The binder covered a largely helical surface of ALG13, a UDP-N-acetylglucosamine transferase subunit from the fungal group Leotiomyceta. The site mixed nonpolar side chains with charged ones and took in several adjoining loops. The binder was a minibinder of 88 residues in four helices.

Target sequence: MSQNGQERKKVCFVTIGATATFDELVRACTQPDFLRALSQEGYTDLLVQYGKNRKLWKEVIADKESLDQHGVDISGFSFRENGLAAQMQLAKGHPTDGSKEGVIVSHAGSGSILDALRLNVPLIVVPNPSLLDNHQQELAEVLEQQGYVIHGKLDNLALCIPQAEELRKRQRSWPPINSGPHRRAPGLQGVMDEEMGFLD

Starting binder: HDDDDEDARELQPAIRAFFRDFAEAAGNDPDLREVFRELRRIFRDFPDDPEKALIKMFAAILRQLQRHGGPPPDVIWRFIRELLELLQ

Predicted complex (target, then binder):
Amino acid sequence: MSQNGQERKKVCFVTIGATATFDELVRACTQPDFLRALSQEGYTDLLVQYGKNRKLWKEVIADKESLDQHGVDISGFSFRENGLAAQMQLAKGHPTDGSKEGVIVSHAGSGSILDALRLNVPLIVVPNPSLLDNHQQELAEVLEQQGYVIHGKLDNLALCIPQAEELRKRQRSWPPINSGPHRRAPGLQGVMDEEMGFLD
Amino acid sequence: HDDDDEDARELQPAIRAFFRDFAEAAGNDPDLREVFRELRRIFRDFPDDPEKALIKMFAAILRQLQRHGGPPPDVIWRFIRELLELLQ
């Protein structure tokens, strides 16, 4: 029997973004139903960027022994100066070290959306209701309607985890992002001036 | 002049800058010019709701990354980023 099947990492990376608090997401992703959903789909780790509210983080993990009963190792951090590429890669996994492809849960920030799409890793987008004039909500709805993401809600986040497994299957049928050499021909700028007239 | 229209006024110049930058990057590339015209059509379809137009434009341009033999992906990624910044 192969011994490499034990302790294969499958990471759920949760980010609230760098500029605003999103305490509700930090609370939701540490609830027993979410942790149980992660465990049921074979996730081994939950990594949370919790932002500025270190007090909240200490509070939600204060009963770590009870949280650890779900078999998901929970860790977190406040900020990363160099961006989140390493954490996104942990969620993507790597075939050569046996780690499995996981999931990213993010606020509706453009950077997180772009990074997850470029990596082709399942993304659950949870708009931050305290920031809204509803653009994040509408963006999440459009992306979900086209099959790019799961539009997560704070009160049903656990249900998004099995949906992420279905998204993973669909993403494997996509053409590769950044496929092929691009065509770019330097051209006459004057032709594009006619196309721009509608803005003048 | 009306404070209630302030966000709409700021969005219009930014949208003009987006299309101008796109047109310059596209040059004579036929695939990028096709994308430009699609985004222009979407924008014109929602004259009273430019934010809805931006969301529809974002969905349209994102699809270009999935297209085999489509426009240069580095240019498409630049303008996906610019559209998302306008939506933030």

Binder helices 1 and 2 lay against target residues V191 to L199. Helix 3 crossed the target from E138 to Y148, and helix 4 rested on target S110, L114, L117 and R118.

All structures and binding changes here came from a computational model, and none was measured. Each design was made from, and compared with, the best one so far, called the parent sequence. Substitutions always refer to the binder.

## Design 1: G70L

For G70L, the model expected binding to fall. Binder G70 sat in the loop between helices 3 and 4 and made no steady contact with the target. Glycine permits backbone angles that leucine resists, so the loop may have been strained, but the variant had no reliable pose in which to check this. The parent sequence stayed.

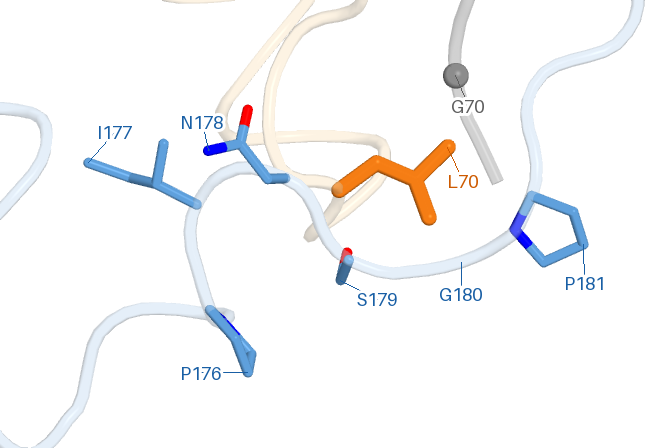
G70L laid onto the parent's pose near target P176 to P181, with the old side chain gray, the new one orange and target residues blue. Each close-up shows one of several predicted models, with close polar atoms joined by dashes; only those that persist from model to model count as bonds in the text.

## Design 2: G27Q, P72L, L84T

Under G27Q, P72L and L84T, the interface was predicted to weaken. In the parent, binder G27 lay in a loop with no lasting target contact, P72 rested against target H182 and R183, and L84 in helix 4 met target S110 and L114. A smaller, more polar threonine might have covered that last patch poorly. With three changes and no dependable pose, however, the cause remained open. None was kept.

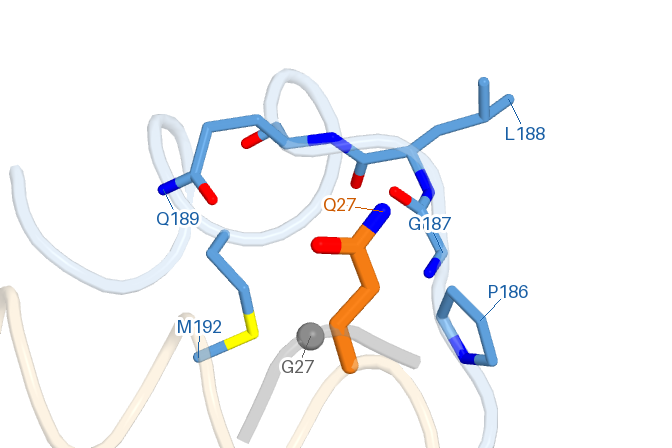
G27Q superimposed on the parent's pose, with target P186, G187, L188, Q189 and M192.

## Design 3: L62F, R63Q, V75L

Given L62F, R63Q and V75L, the model expected diminished binding. In helix 3, binder L62 had touched target Y148 and R63 had touched target Q146, while V75 in helix 4 had no consistent partner. A rigid phenyl ring may have fitted badly beside target Y148, although the model could not place the variant with confidence. The parent sequence was retained.

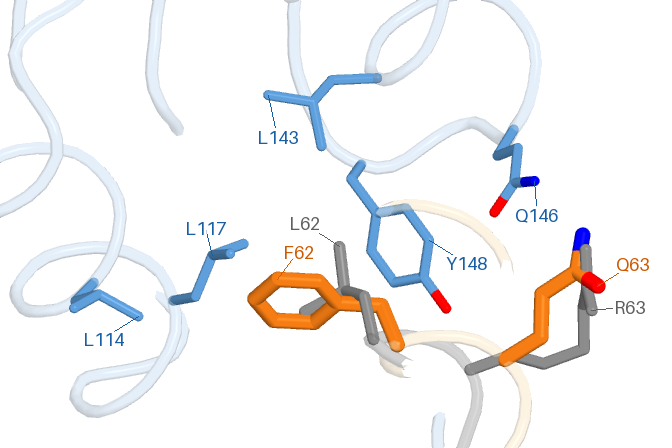
L62F and R63Q laid onto the parent's pose, near target L117, L143, Q146 and Y148.

## Design 4: Q66R

With Q66R introduced into the binder, predicted binding improved. Glutamine at this helix 3 position had simply leaned on target Y148. Arginine preserved that contact and added a hydrogen bond to the backbone of target Q146, plausibly through its greater reach and its several hydrogen-bond donors.

The pose also shifted, bringing binder F58 against target V142 and binder L62 against target Q146, so the benefit may have extended beyond one bond. This design became the parent sequence.

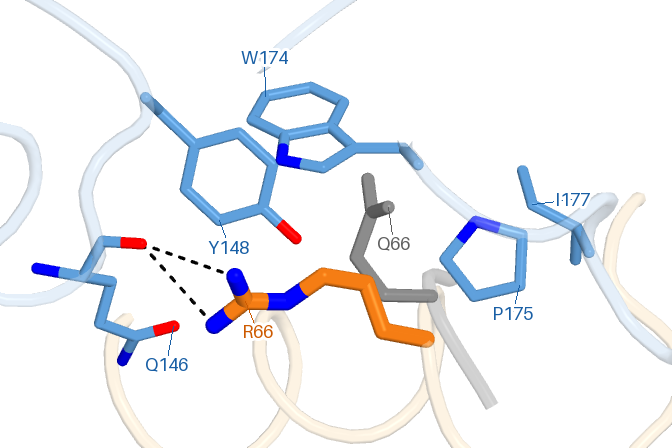
Q66R with target Q146, Y148, W174, P175 and I177.

## Design 5: E51F, R63N

For the E51F and R63N variant, the model indicated that binding probably improved. Both positions lay in helix 3. Binder E51 had touched and hydrogen-bonded to target H135, and phenylalanine kept only the packing. Binder R63 had merely grazed target Q146, whereas N63 settled against target Y148 and hydrogen-bonded to it through both backbone and side chain. A short amide appeared well suited to that tyrosine.

Binder K52, I55 and L62 also gained contacts with target E138, L139 and L117, respectively, while some contacts with target V142 and Q146 disappeared. Neither substitution could be credited alone, and both were carried forward.

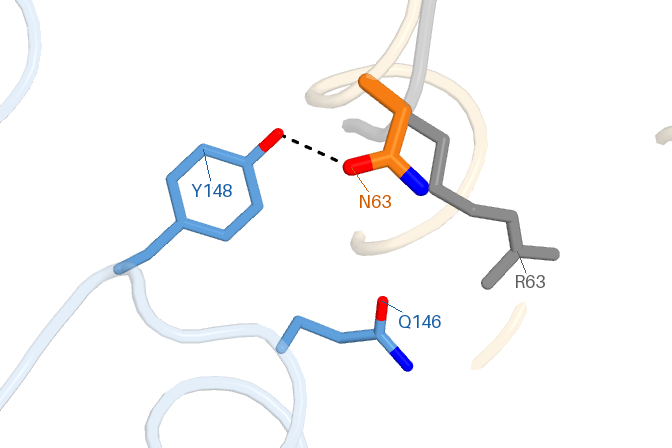
R63N beside target Q146 and Y148.

## Design 6: N63F

For N63F, the model expected binding to drop. The binder's backbone hydrogen bond to target Y148 survived, but the second hydrogen bond and the packing were lost. Phenylalanine has no polar group to replace the amide, so this single change suggested that the asparagine side chain was useful. Contacts from binder K52 to target E138 and from binder L65 to target I177 also vanished. N63 stayed.

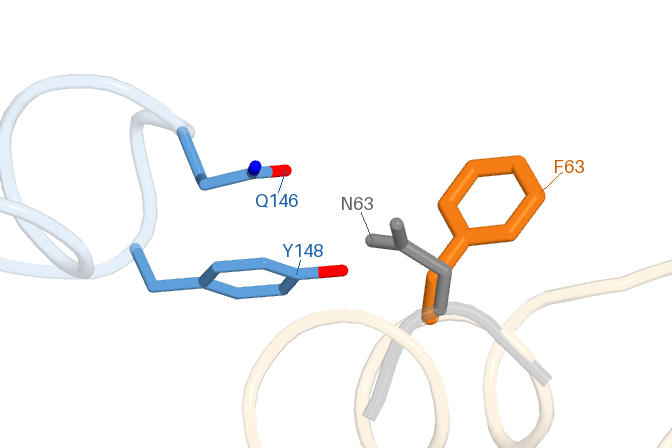
N63F beside target Q146 and Y148.

## Design 7: D31Y, R40F, F51H

Under D31Y, R40F and F51H, the modelled interface became weaker. In helix 2, binder D31 had formed a salt bridge with target R183, and tyrosine found no stable partner. Binder R40 had hydrogen-bonded to the backbone of target E195 and touched target F198. F40 traded that bond for wider packing across target E195, F198 and L199. Binder H51 remained against target H135 and added a hydrogen bond to it.

The gains may have been too small to offset two lost polar interactions, though other contacts went too, including that of binder F19 with target F198. The parent sequence was unchanged.

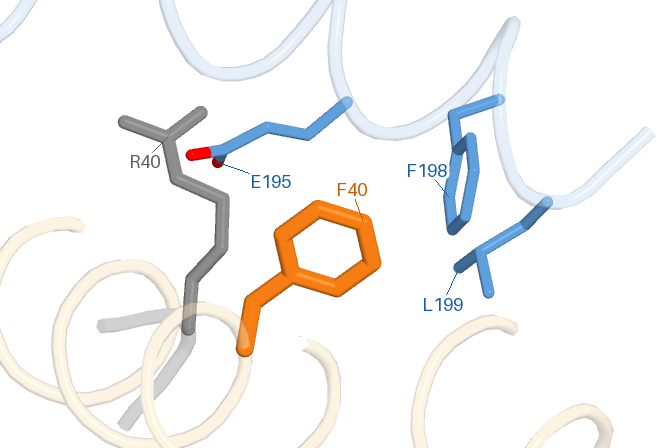
R40F with target E195, F198 and L199.

## Design 8: F58L

Given F58L, the model expected improved binding. In helix 3, binder F58 had touched target L139 and L143, while leucine touched only L143. Binder R66 regained its hydrogen bond to the backbone of target Q146, and binder N63 stopped packing against target Y148.

These contacts did not clearly explain the gain. Possibly the smaller side chain let the helix sit more comfortably while keeping the position nonpolar. F58L joined the parent sequence.

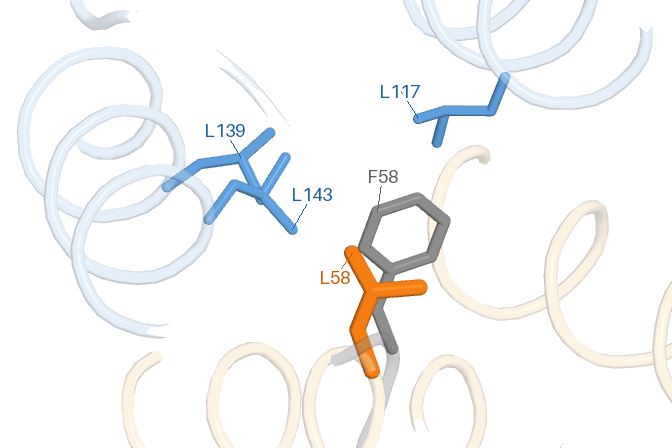
F58L among target L117, L139 and L143.

## Design 9: L84R

When L84R was introduced, predicted binding weakened sharply. Binder L84 had nestled against target S110, I113 and L114, and the arginine variant yielded no trustworthy pose. Pushing a long, charged side chain into this mostly nonpolar patch was probably costly. The failure of the threonine-containing design 2 was consistent with a preference for a nonpolar residue here. L84 was kept.

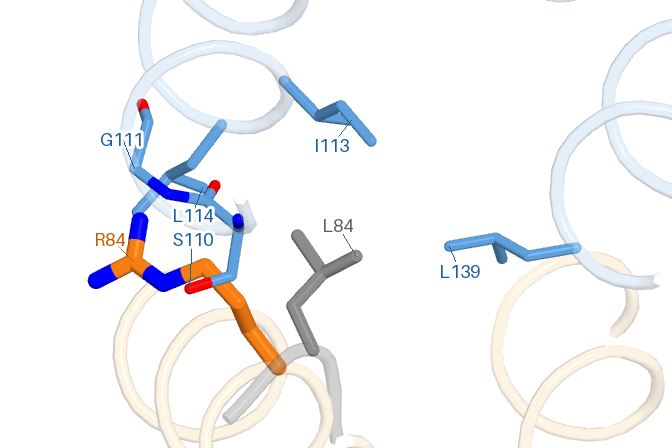
L84R laid onto the parent's pose, with target S110, G111, I113, L114 and L139.

## Design 10: F43Y

For the F43Y variant, predicted binding persisted essentially unchanged. Both rings at this helix 2 position lay against target F198 and L199. The added hydroxyl made no new bond to the target and seemed to be tolerated without helping. The parent sequence kept F43.

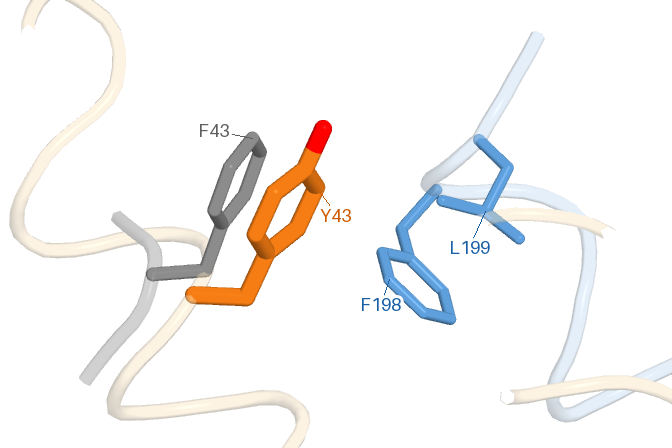
F43Y against target F198 and L199.

## Design 11: R20E, K52R, L58Y

For R20E, K52R and L58Y, the model expected binding to fall steeply. Binder R20 in helix 1 had only brushed target M196, K52 had lain against target E138, and L58 had met target L143. Tyrosine restored the bulk removed in design 8 and brought a hydroxyl toward nonpolar residues, making it a reasonable suspect. Without a credible pose or separate tests, the charge reversal at position 20 and the change at 52 could not be excluded. All three were discarded.

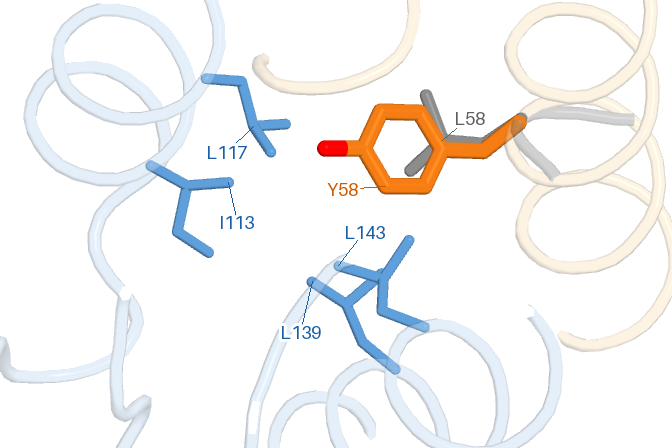
L58Y superimposed on the parent's pose, with target I113, L117, L139 and L143.

## Design 12: F19L, N63K, R67D

Under F19L, N63K and R67D, the predicted interface became much weaker. Binder F19 in helix 1 had spanned target M196, F198 and L199, but leucine reached only L199. Binder K63 held only the backbone hydrogen bond to target Y148, as F63 had. Binder R67 had lacked a steady contact, and D67 just skimmed target P175.

The pose moved, creating salt bridges from binder D29 to target R183 and from binder D74 to target R118. These apparently could not make up for the losses, which included a hydrogen bond from binder R66 to target Y148 and further packing on target M196 and L199. The parent sequence stood.

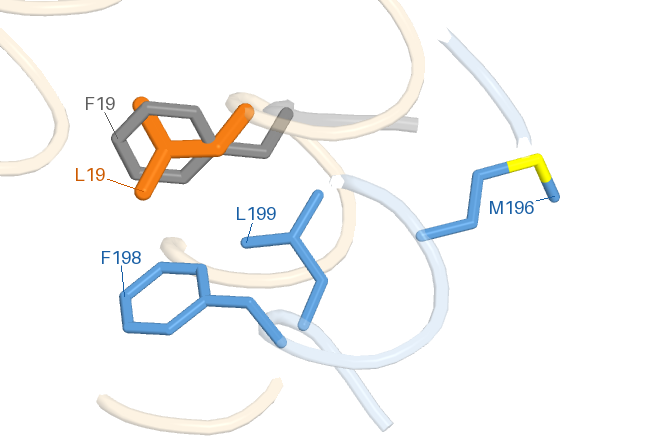
F19L with target M196, F198 and L199.

## Design 13: F51W, L62A, N63V

Given F51W, L62A and N63V, the model expected greatly diminished binding. Binder F51 had rested on target H135, L62 had bridged target L117 and Y148, and N63 had hydrogen-bonded to that same tyrosine. Alanine would remove most of the bridge, valine lacks the amide, and tryptophan adds bulk. Disturbing two neighbors of target Y148 together was a plausible cause, but no convincing pose emerged to confirm it. None was adopted.

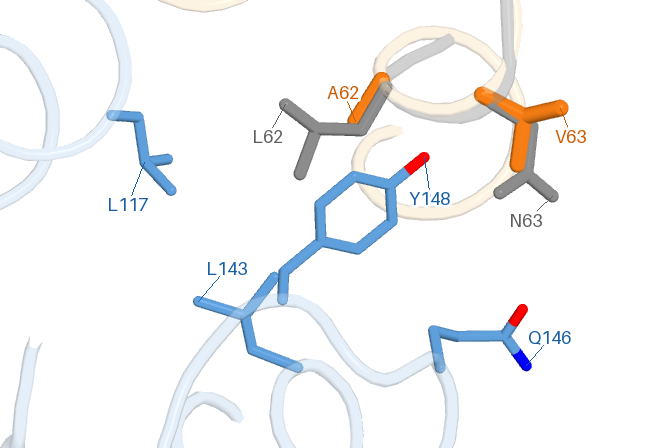
L62A and N63V laid onto the parent's pose, near target L117, L143, Q146 and Y148.

## Design 14: A59I, G70L, P72A

With A59I, G70L and P72A introduced, modelled binding improved. In helix 3, binder A59 had reached only target Q146, while isoleucine also covered the nonpolar target residues V142 and L143. In the loop, binder G70 and P72 had each grazed target H182. Now L70 lightly touched target N178, and the backbone of A72 hydrogen-bonded to it. Unlike proline, alanine has a backbone NH available for bonding.

Binder R66 gave up its hydrogen bonds to target Q146 and Y148 but gained packing on target N120 and I177. G70L alone had lowered predicted binding in design 1, so its effect either depended on the surrounding sequence or was outweighed here. All three substitutions entered the parent sequence.

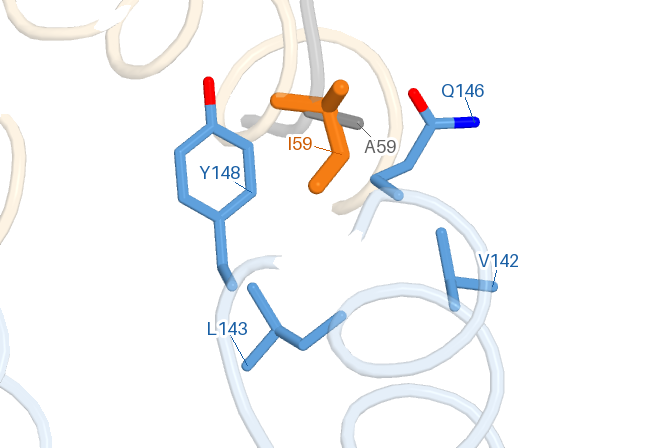
A59I with target V142, L143, Q146 and Y148.

## Design 15: E85D, L87F

For the E85D and L87F variant, the model suggested that binding probably deteriorated. In helix 4, binder E85 had scarcely reached target S110, and aspartate hydrogen-bonded to it. Binder L87 had touched target L139 and shared a backbone hydrogen bond with target H135. F87 packed against both, and its backbone bonded to target Q136 instead.

These local contacts did not account for the decline. Distant losses may have mattered: binder R33 left target M192, binder R40 stopped packing on target E195, and binder G69 lost its backbone bond to target N178. Neither substitution was kept.

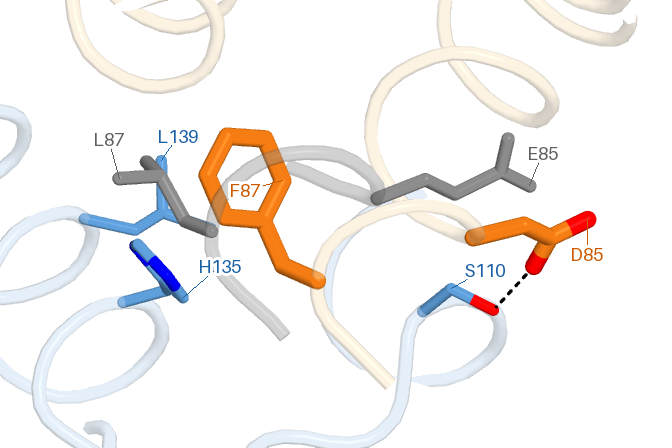
L87F and E85D with target S110, H135 and L139.

## What the predictions favored

Design 14 was the best overall, with a confidently modelled interface and predicted binding far better than at the start. It carried E51F, F58L, A59I, L62 unchanged beside R63N, Q66R, G70L and P72A.

Final binder: HDDDDEDARELQPAIRAFFRDFAEAAGNDPDLREVFRELRRIFRDFPDDPFKALIKMLIAILNQLRRHGLPAPDVIWRFIRELLELLQ

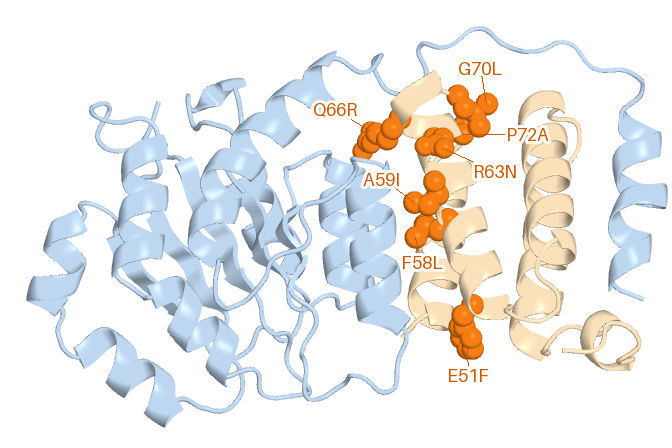
The final complex, with the target pale blue, the binder pale orange and side chains that differ from the start shown as orange spheres.

The predictions favored nonpolar side chains sized to their patches. Single substitutions supported leucine over phenylalanine at binder position 58 and over arginine at 84, facing target I113 and L114. In the final model, binder I59 covered target V142 and L143, L62 joined target L117 and Y148, W77 lay on target L114, L117 and R118, and F19 met target F198 and L199. These were not tested singly.

Around target Y148, the predictions favored asparagine at binder position 63 and arginine at 66, which finally bonded to the backbone of target L117 and R118. The binder loop paired with the backbone of target N178 to G180, and binder R37 and D74 supplied complementary charges for target E195 and R118.

The clearest things to avoid were a positive charge at binder position 84 and loss of the amide at 63. More tentatively, since they came in combinations, the predictions disfavored tyrosine at 58, shrinking 19 or 62, and replacing the charged residues at 31 and 40 with aromatic rings.